# Antibody Fv variants against the pEK499-p136 HEPN domain-containing protein

The target is the bacterial pEK499-p136 HEPN domain-containing protein: MYNFRHHNVHLPIMSFNSNFDRAFIDRSLQLVQEYTGPHDATLLLNCLLGLLIVPKESCLASIPKKPIEDLASWGISPSAITAFGRADREDEDPHNLRGLVWRLRNSVAHFRFRPEPEDGEVVAFHFHDKSGFKATVQLSELRIFVERLAKHVREL

The starting Fv, numbered sequentially along each chain: VH: QVQLQQSGPRLVRPSQTLSLTCAISGDSISSRGNQWSWIRQSPSRGLEWLGRTNVGFYGRNDYAVSVKSRITVNPDTSRNQFTLQLNSVTPEDTALYYCARENRYKPEYNFAYWGQGTLVTVSS VL: QSALTQPASVSGSPGQSITISCTGTSSDVDYFNYVTWYQQHPDKAPKVLLYYNSKRASGVSSRFSGSKSGNTASLTISGLQAEDQADYHCSSPLSFKTYVFGGGTKLTVL

The predicted pose of the binder on its target:
Amino acid sequence: MYNFRHHNVHLPIMSFNSNFDRAFIDRSLQLVQEYTGPHDATLLLNCLLGLLIVPKESCLASIPKKPIEDLASWGISPSAITAFGRADREDEDPHNLRGLVWRLRNSVAHFRFRPEPEDGEVVAFHFHDKSGFKATVQLSELRIFVERLAKHVREL
Amino acid sequence: QVQLQQSGPRLVRPSQTLSLTCAISGDSISSRGNQWSWIRQSPSRGLEWLGRTNVGFYGRNDYAVSVKSRITVNPDTSRNQFTLQLNSVTPEDTALYYCARENRYKPEYNFAYWGQGTLVTVSS
Amino acid sequence: QSALTQPASVSGSPGQSITISCTGTSSDVDYFNYVTWYQQHPDKAPKVLLYYNSKRASGVSSRFSGSKSGNTASLTISGLQAEDQADYHCSSPLSFKTYVFGGGTKLTVL
């Protein structure tokens, strides 16, 4: 809750520059990689929200159309997707990585997700959207995905 | 080239603990994405997936609801092997037990590698 | 009882085609997109034939094909041969972290 123009008593004035998107991405990646506390689920969800919403939509168009079967380097197992949903746009194929990223963005932007608890800890998130898309992503999958997505967006 | 070699007793008395070991060669138990599971087979129940261990990922094990209260799957990374322990066995636990490899990211390789099988009889 | 239902047995003559079904319950439909089929000869471990409902594993003959409609997956074996006599199993994820196998189908080649 800070104003860049306004000096609060205990905080330095932060300069705003044209590389804010890169700095946001770099800091998000650093937090994911360095965090060892008990709130992994919250951290990963917040990073996912930021990485899907803060970049312009044109950045999402740069996501490869990798087939779902080839997603190992992106961390999401194919079986995490339980329903692909219908394409709302002609160029949106739900059966590839770009389609998955669009559906995840729609899910998080509209708060259409819920945690899966196990023994008092969050172990997965269930995502859905109005297209009929459904996915259950374990935290281990989400961590790899968030890191890979951050790397991708950073290199644009 | 991946091989799974099973060992353990073939006769167990009711109420005791069934314990089997699966030794891995040609792969590491800690390889990223690999999961290590136990499956059993009986004439009355067919194939039953019992559970798995997720070494090197989050370490959390997953168990079938039907055995969740009695099962433990333990990895041993220093010996490149994993074990099944099934407590409080009854004659209904008589089955041919297999270990197998799963891969979280390449489901085409799920259950492509199996141990040789161990027929375990539970009787007095 | 298995959450995946297969016929207990099927039979066919050499050269014919046969189909084995694997039907899930309505509560398992969300995970029924990832059916795997296995062939098991006596005294051997199961061998993967198809994954993702229809994709053939390496080295598997094109005589084996798969499809899915609703909550029923099907394995079709065309040009039936004596060596196809075996048990056939299906499996599916039951949840995001658990699996289930069908009860199995014994194929007899007449």
């Amino acid at each position: 809750m800070y104003n860049f123009r306004h000096h609060n008593v205990h905080l330095p004035i932060m300069s705003f520059n044209s590389n804010f998107d890169r700095a946001f991405i770099d800091r998000s990646l650093q937090l994911v990689q360095e965090y060892t506390g008990p709130h992994d689920a919250t951290l990963l969800l917040n990073c996912l929200l930021g990485l899907l919403i803060v970049p312009k939509e044109s950045c999402l168009a740069s996501i490869p159309k990798k087939p779902i079967e080839d997603l190992a380097s992106w961390g999401i197992s194919p079986s995490a997707i339980t329903a692909f949903g219908r394409a709302d746009r002609e160029d949106e194929d739900p059966h590839n990585l770009r389609g998955l990223v669009w559906r995840l963005r729609n899910s998080v932007a509209h708060f259409r997700f819920r945690p899966e608890p196990e023994d008092g800890e969050v172990v997965a998130f269930h995502f859905h959207d109005k297209s009929g898309f459904k996915a259950t992503v374990q935290l281990s999958e989400l961590r790899i995905f968030v890191e890979r997505l951050a790397k991708h967006v950073r290199e644009l | 080239q991946v091989q799974l070699q099973q060992s353990g007793p073939r006769l167990v008395r009711p109420s005791q603990t069934l314990s089997l070991t699966c030794a891995i060669s040609g792969d590491s138990i800690s390889s990223r994405g690999n999961q290590w599971s136990w499956i059993r087979q009986s004439p009355s129940r067919g194939l039953e997936w019992l559970g798995r261990t997720n070494v090197g990922f989050y370490g959390r094990n997953d168990y079938a609801v039907s055995v969740k209260s009695r099962i433990t799957v333990n990895p041993d990374t220093s010996r490149n092997q994993f074990t099944l322990q099934l407590n409080s066995v009854t004659p209904e636990d008589t089955a041919l037990y297999y270990c197998a490899r799963e891969n979280r990211y390449k489901p085409e390789y799920n259950f492509a590698y199996w141990g040789q099988g161990t027929l375990v009889t539970v009787s007095s | 009882q298995s959450a995946l239902t297969q016929p207990a047995s099927v039979s066919g003559s050499p050269g014919q085609s046969i189909t084995i079904s694997c039907t899930g319950t309505s509560s398992d439909v969300d995970y029924f997109n990832y059916v795997t089929w296995y062939q098991q000869h006596p005294d051997k471990a199961p061998k993967v034939l198809l994954y993702y409902n229809s994709k053939r594993a390496s080295g598997v003959s094109s005589r084996f094909s798969g499809s899915k409609s609703g909550n029923t997956a099907s394995l079709t074996i065309s040009g039936l041969q004596a060596e196809d006599q075996a048990d056939y199993h299906c499996s599916s994820p039951l949840s995001f972290k658990t699996y289930v196998f069908g009860g199995g189908t014994k194929l007899t080649v007449l």

All structures and binding effects described here are computed, and none has been measured.

## Light-chain Asn33 to Asp

If light-chain Asn33 is mutated to Asp, predicted binding falls below that of the starting design, which remains the reference (the best design so far). Asn33 only grazes target Thr82, and the mutant cannot be placed reliably. A negative charge may be unwelcome here, but so slight a contact explains little.

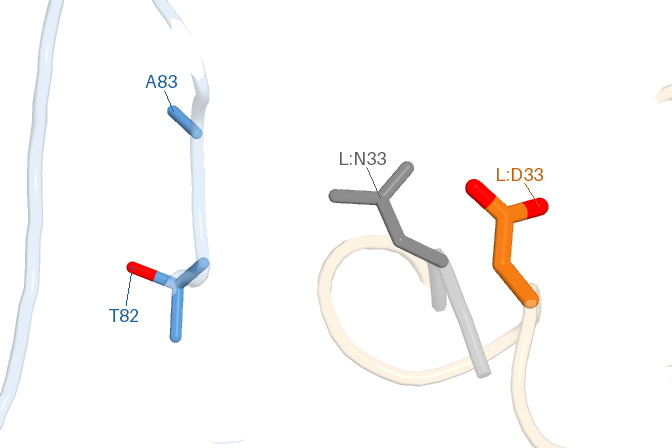
Light-chain Asn33 (gray) to Asp (orange), with target Thr82 and Ala83 in blue. Throughout, dashed lines are the polar contacts of just the one model drawn; some don't hold up in repeat predictions, and the text doesn't count them.

## Light-chain Asp30 to Ile

The predicted effect of light-chain Asp30 to Ile is to reduce binding, so Asp stays. Asp30 forms a salt bridge with target Lys134, which isoleucine cannot do. With no dependable model of the mutant complex, the cause could be either the missing charge or the branched, nonpolar replacement.

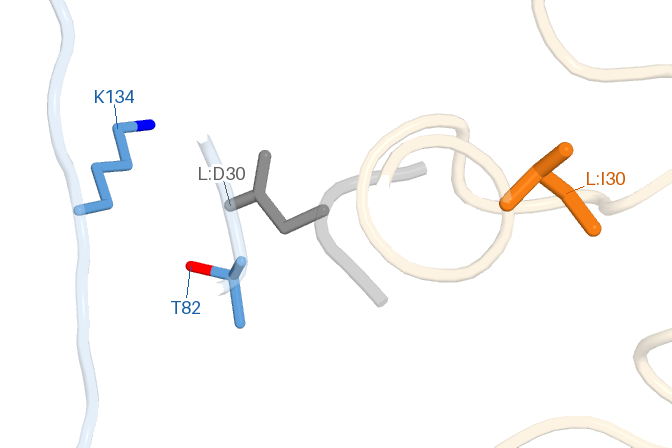
Light-chain Asp30 to Ile, overlaid on the reference pose, with target Thr82 and Lys134.

## Heavy-chain Arg104 to His

Against the reference, heavy-chain Arg104 to His is predicted to bind more strongly. In CDR-H3, arginine rests on target Ser77 and forms a salt bridge with Glu141. Histidine packs against both, hydrogen-bonds to Glu141 and adds a backbone hydrogen bond to Ser77. A compact polar ring apparently fits better than a long charged chain. This mutant becomes the reference.

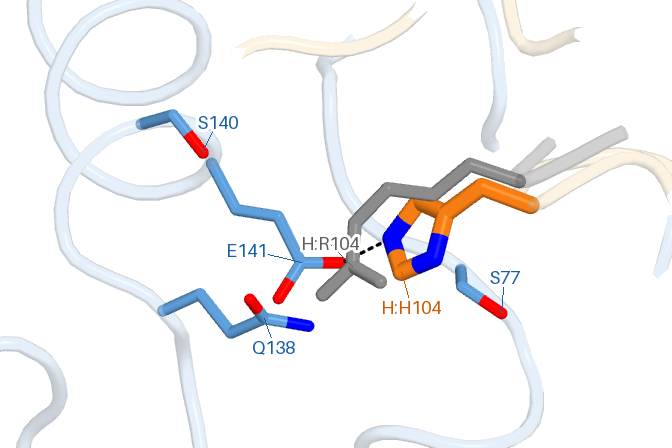
Heavy-chain Arg104 to His, with target Ser77 and Glu141.

## Heavy-chain Arg32 to Phe

Swapping heavy-chain Arg32 to Phe is expected to make the Fv a stronger binder. This CDR-H1 position trades a hydrogen bond to the backbone of target Ala72 for packing against Ile144. Heavy-chain Tyr105 also gains contact with target Ser77 and a hydrogen bond to the Gly75 backbone. Covering a hydrophobic helix residue probably helps, and the mutation is carried forward.

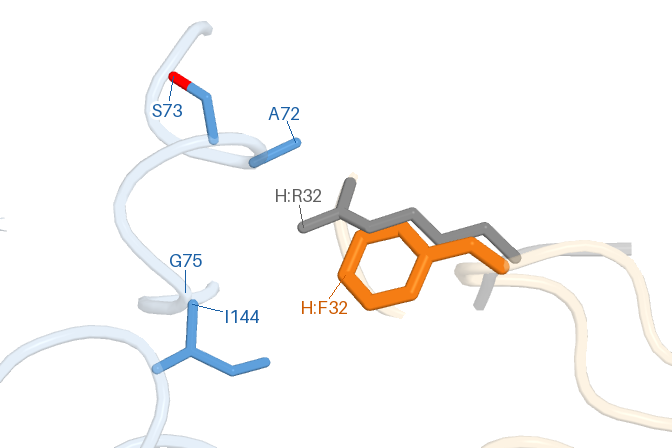
Heavy-chain Arg32 to Phe, with target Ala72, Gly75 and Ile144.

## Light-chain Asp30 to Asn

If light-chain Asp30 is changed to Asn, computed binding stays about level, and the reference stands. The neutral amide gives up the salt bridge to target Lys134 and only brushes Thr82, while light-chain Tyr34 loses its hydrogen bond to the backbone of target Ile81. Lost charge alone therefore seems unlikely to explain the isoleucine result.

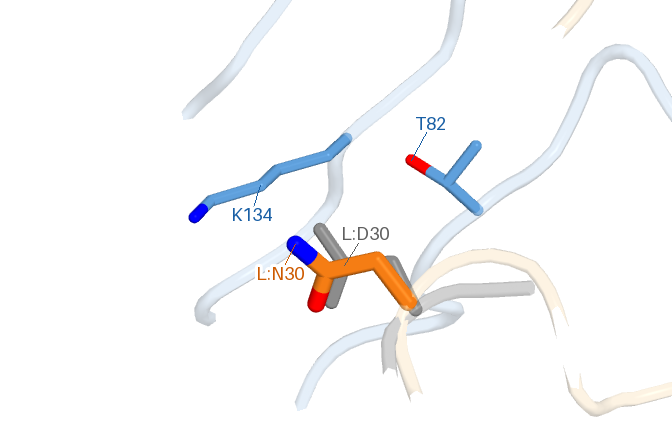
Light-chain Asp30 to Asn, with target Thr82 and Lys134.

## Light-chain Tyr34 to Ser

Light-chain Tyr34 to Ser does essentially nothing to predicted binding and is not retained. This CDR-L1 tyrosine lies against target Pro78 and Ser79 and hydrogen-bonds to the backbone of Pro78 and Ile81, whereas serine makes no lasting contact. Tyrosine's interactions may only just repay the cost of burying its hydroxyl.

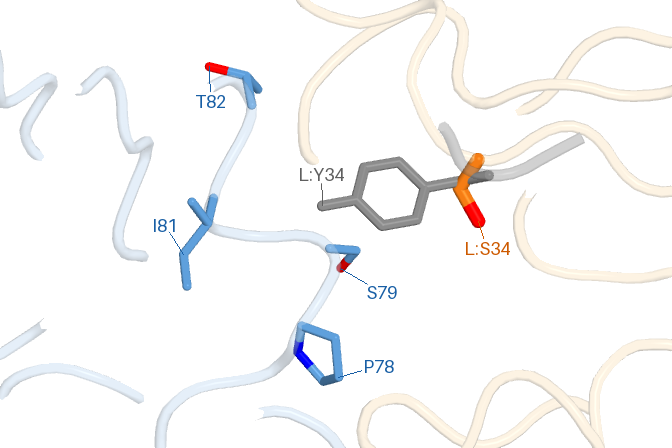
Light-chain Tyr34 to Ser, with target Pro78, Ser79 and Ile81.

## Heavy-chain Tyr105 to Phe

Compared with the reference, heavy-chain Tyr105 to Phe is modelled as equivalent, so Tyr stays. Removing the hydroxyl in CDR-H3 costs the hydrogen bond to the backbone of target Gly75 and the contact with Ser77. The ring still covers Ala72, Gly75 and Ile76, suggesting that packing is its main contribution.

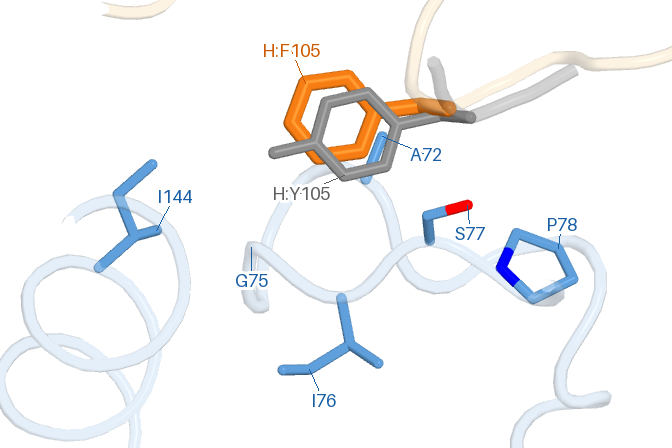
Heavy-chain Tyr105 to Phe, with target Ala72, Gly75, Ile76 and Ser77.

## Light-chain Asp30 to Glu

Switching light-chain Asp30 to Glu is predicted to leave an equally good binder, and the reference is unchanged. Glutamate keeps the charge yet misses target Lys134 and scarcely meets Thr82. Elsewhere, heavy-chain Lys68 gains a salt bridge with target Glu118, which could offset a small loss.

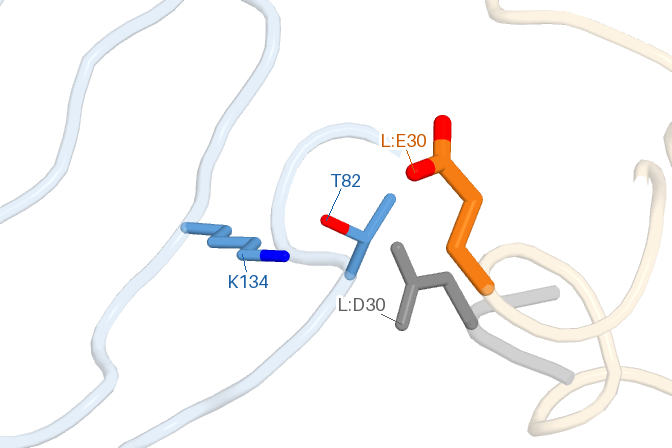
Light-chain Asp30 to Glu, with target Thr82 and Lys134.

## Heavy-chain Arg60 to Lys

If heavy-chain Arg60 is mutated to Lys, predicted binding holds steady, and Arg is kept. In the reference, this CDR-H2 arginine forms salt bridges with target Asp119 and Glu121, hydrogen-bonds to the Glu118 backbone and leans on Val123. Lysine retains only the Glu121 bridge, while heavy-chain Lys68 pairs with target Glu118. Either positive side chain seems to satisfy this acidic patch.

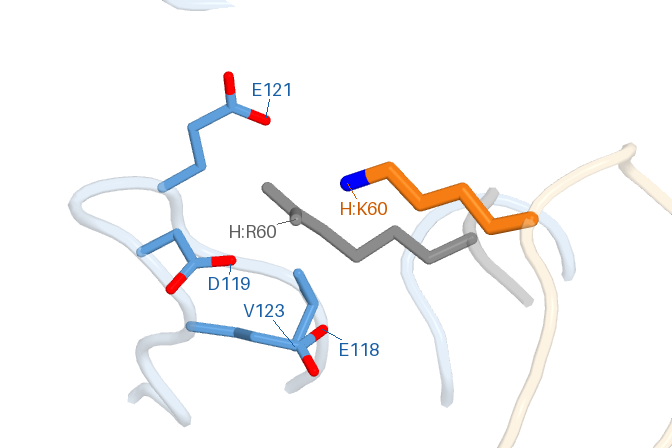
Heavy-chain Arg60 to Lys, with target Glu118, Asp119, Glu121 and Val123.

## Heavy-chain Arg60 to Phe

The computed effect of heavy-chain Arg60 to Phe is to reduce binding sharply, and the mutation is dropped. No reliable bound arrangement emerges. Phenylalanine can replace neither the salt bridges nor the hydrogen bond, and would put a nonpolar ring beside the target's carboxylates. Since lysine is tolerated, positive charge is probably what matters.

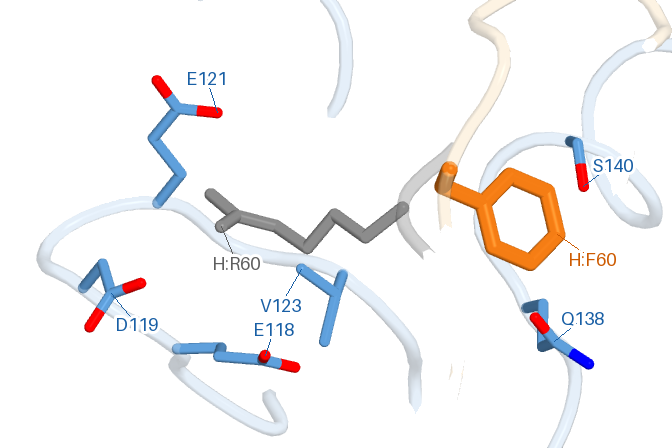
Heavy-chain Arg60 to Phe, overlaid on the reference pose, with target Glu118, Asp119 and Glu121.

## Light-chain Phe96 to Gly

Against the reference, light-chain Phe96 to Gly is predicted to bind far more weakly, so Phe stays. The CDR-L3 ring spans target strand residues Glu116, Ala124, Thr136 and Gln138, and the mutant's placement is uncertain. Glycine removes the whole side chain and may loosen the loop, which suggests that Phe96 is an anchor.

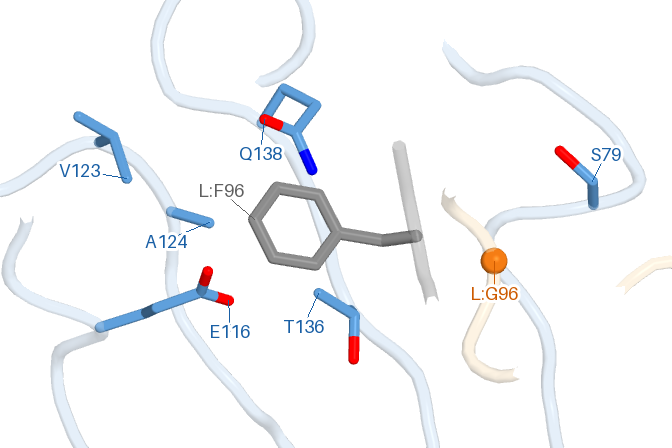
Light-chain Phe96 to Gly, with target Glu116, Ala124, Thr136 and Gln138.

## Light-chain Tyr34 to Phe

Swapping light-chain Tyr34 to Phe gives a stronger predicted binder and a new reference. The hydrogen bonds to the backbone of target Pro78 and Ile81 disappear, and the ring now sits against Ser79 and Thr82. Heavy-chain Phe32 also reaches target Ala72. Given the neutral serine result, the ring plausibly helps while the hydroxyl carries an offsetting cost.

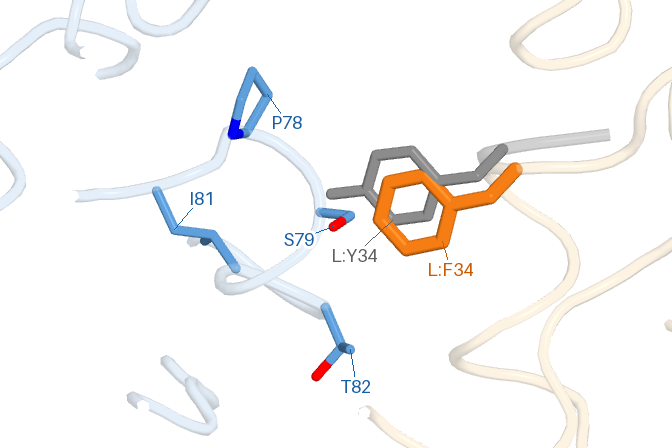
Light-chain Tyr34 to Phe, with target Pro78, Ser79, Ile81 and Thr82.

## Heavy-chain Phe32 to Asp

If heavy-chain Phe32 is changed to Asp, modelled binding drops steeply, so Phe is retained. Packing against target Ala72 and Ile144 vanishes with nothing stable in its place, and heavy-chain Tyr105 loses its hydrogen bond to target Gly75 and its contact with Ser77. Both charged residues tried here trail phenylalanine, consistent with a hydrophobic site.

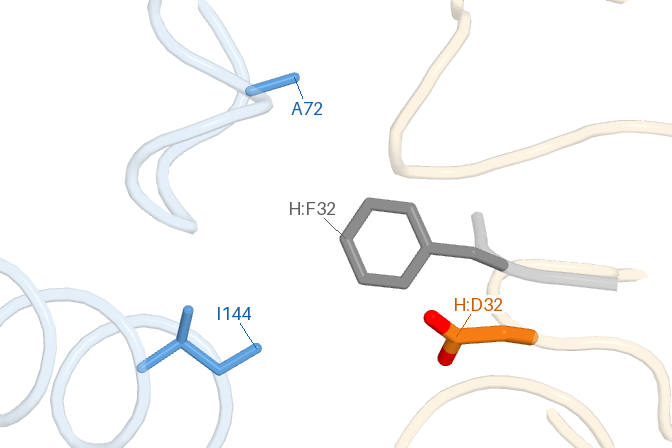
Heavy-chain Phe32 to Asp, with target Ala72 and Ile144.

## Light-chain Tyr52 to Val

Light-chain Tyr52 to Val has almost no effect on predicted binding, and the reference stands. The CDR-L2 tyrosine rests on target Pro78, while the shorter valine has no persistent contact. Light-chain Phe34 picks up the packing against that proline, perhaps compensating.

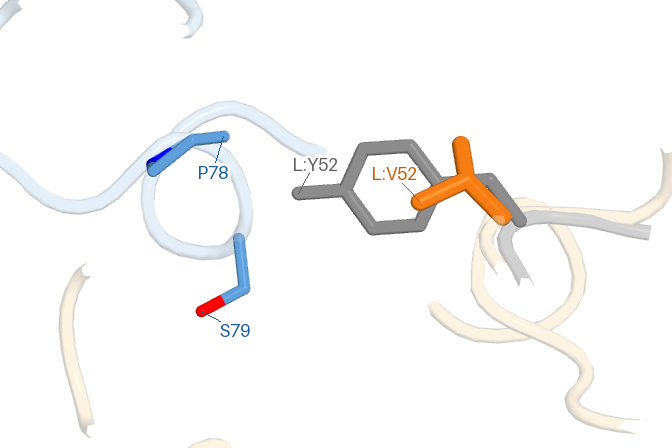
Light-chain Tyr52 to Val, with target Pro78 and Ser79.

## Heavy-chain Tyr58 to His

Relative to the reference, heavy-chain Tyr58 to His is computed to bind more strongly and is carried forward. In CDR-H2, tyrosine only skims target Gln138 and Ser140, whereas histidine hydrogen-bonds to Gln138. The smaller ring seems to position a polar group better, outweighing the contact that heavy-chain Phe32 loses with target Ala72.

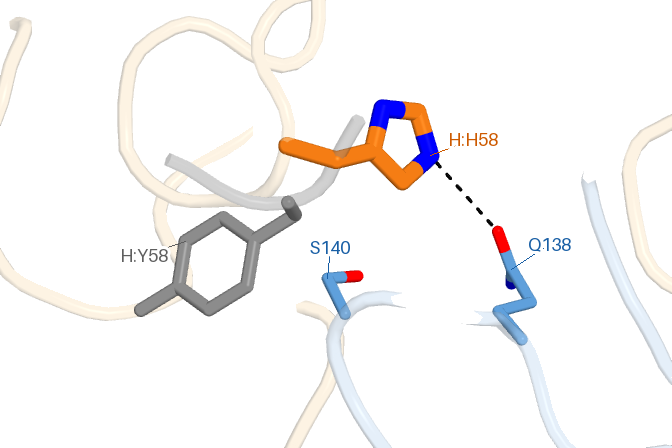
Heavy-chain Tyr58 to His, with target Gln138 and Ser140.

## Light-chain Asp30 to Tyr

Switching light-chain Asp30 to Tyr is expected to leave binding about as good, and Asp remains. Tyrosine holds neither target Thr82 nor Lys134, so the salt bridge again looks dispensable. Isoleucine's penalty may instead reflect branching close to the loop backbone, although that mutation is compared with an earlier reference.

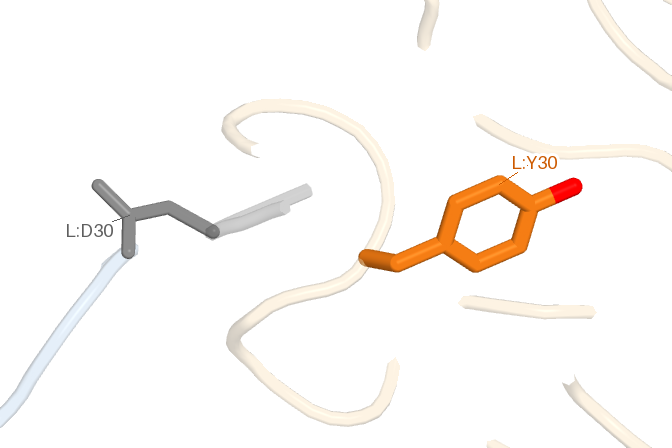
Light-chain Asp30 to Tyr, with the reference overlaid on the mutant's pose and no target residue near enough to draw.

## The final design

The best design overall combines heavy-chain Arg32 to Phe, Tyr58 to His and Arg104 to His with light-chain Tyr34 to Phe. It is predicted to bind far better than the start, and its interface is modelled with confidence.

Its sequence: VH: QVQLQQSGPRLVRPSQTLSLTCAISGDSISSFGNQWSWIRQSPSRGLEWLGRTNVGFHGRNDYAVSVKSRITVNPDTSRNQFTLQLNSVTPEDTALYYCARENHYKPEYNFAYWGQGTLVTVSS VL: QSALTQPASVSGSPGQSITISCTGTSSDVDYFNFVTWYQQHPDKAPKVLLYYNSKRASGVSSRFSGSKSGNTASLTISGLQAEDQADYHCSSPLSFKTYVFGGGTKLTVL

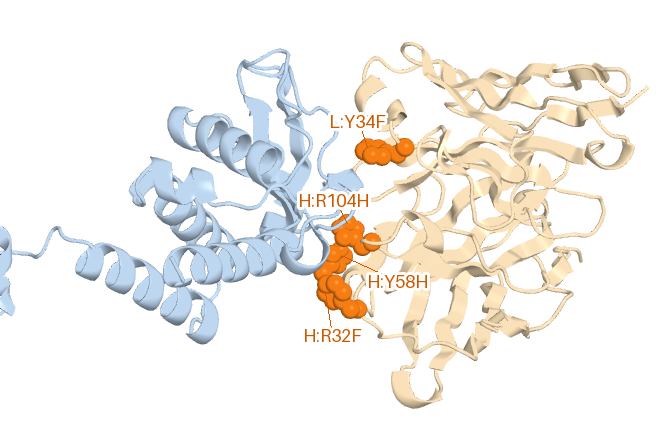
The final complex, with the target pale blue, the binder pale orange and the side chains that differ from the start as orange spheres.

## What this target wants from a binder

The predictions favor an interface carried by aromatic anchors and a positive charge. Light-chain Phe96 covers the target strands around Ala124 and Thr136, heavy-chain Phe32 meets target Ile144, and Arg or Lys at heavy-chain position 60 faces the acidic patch around target Glu121.

Around these, they favor compact hydrogen-bonding rings, with heavy-chain His104 at target Ser77 and Glu141 and heavy-chain His58 at target Gln138. Tyrosine hydroxyls appear to add little: Phe does better at light-chain position 34 and equally well at heavy-chain position 105. Light-chain position 52 accepts Val, and light-chain position 30 accepts Asn, Glu or Tyr.

The predictions weigh most heavily against removing the ring at light-chain position 96, putting Asp at heavy-chain position 32, or replacing the positive charge at heavy-chain position 60 with Phe. They also disfavor Ile at light-chain position 30 and Asp at light-chain position 33.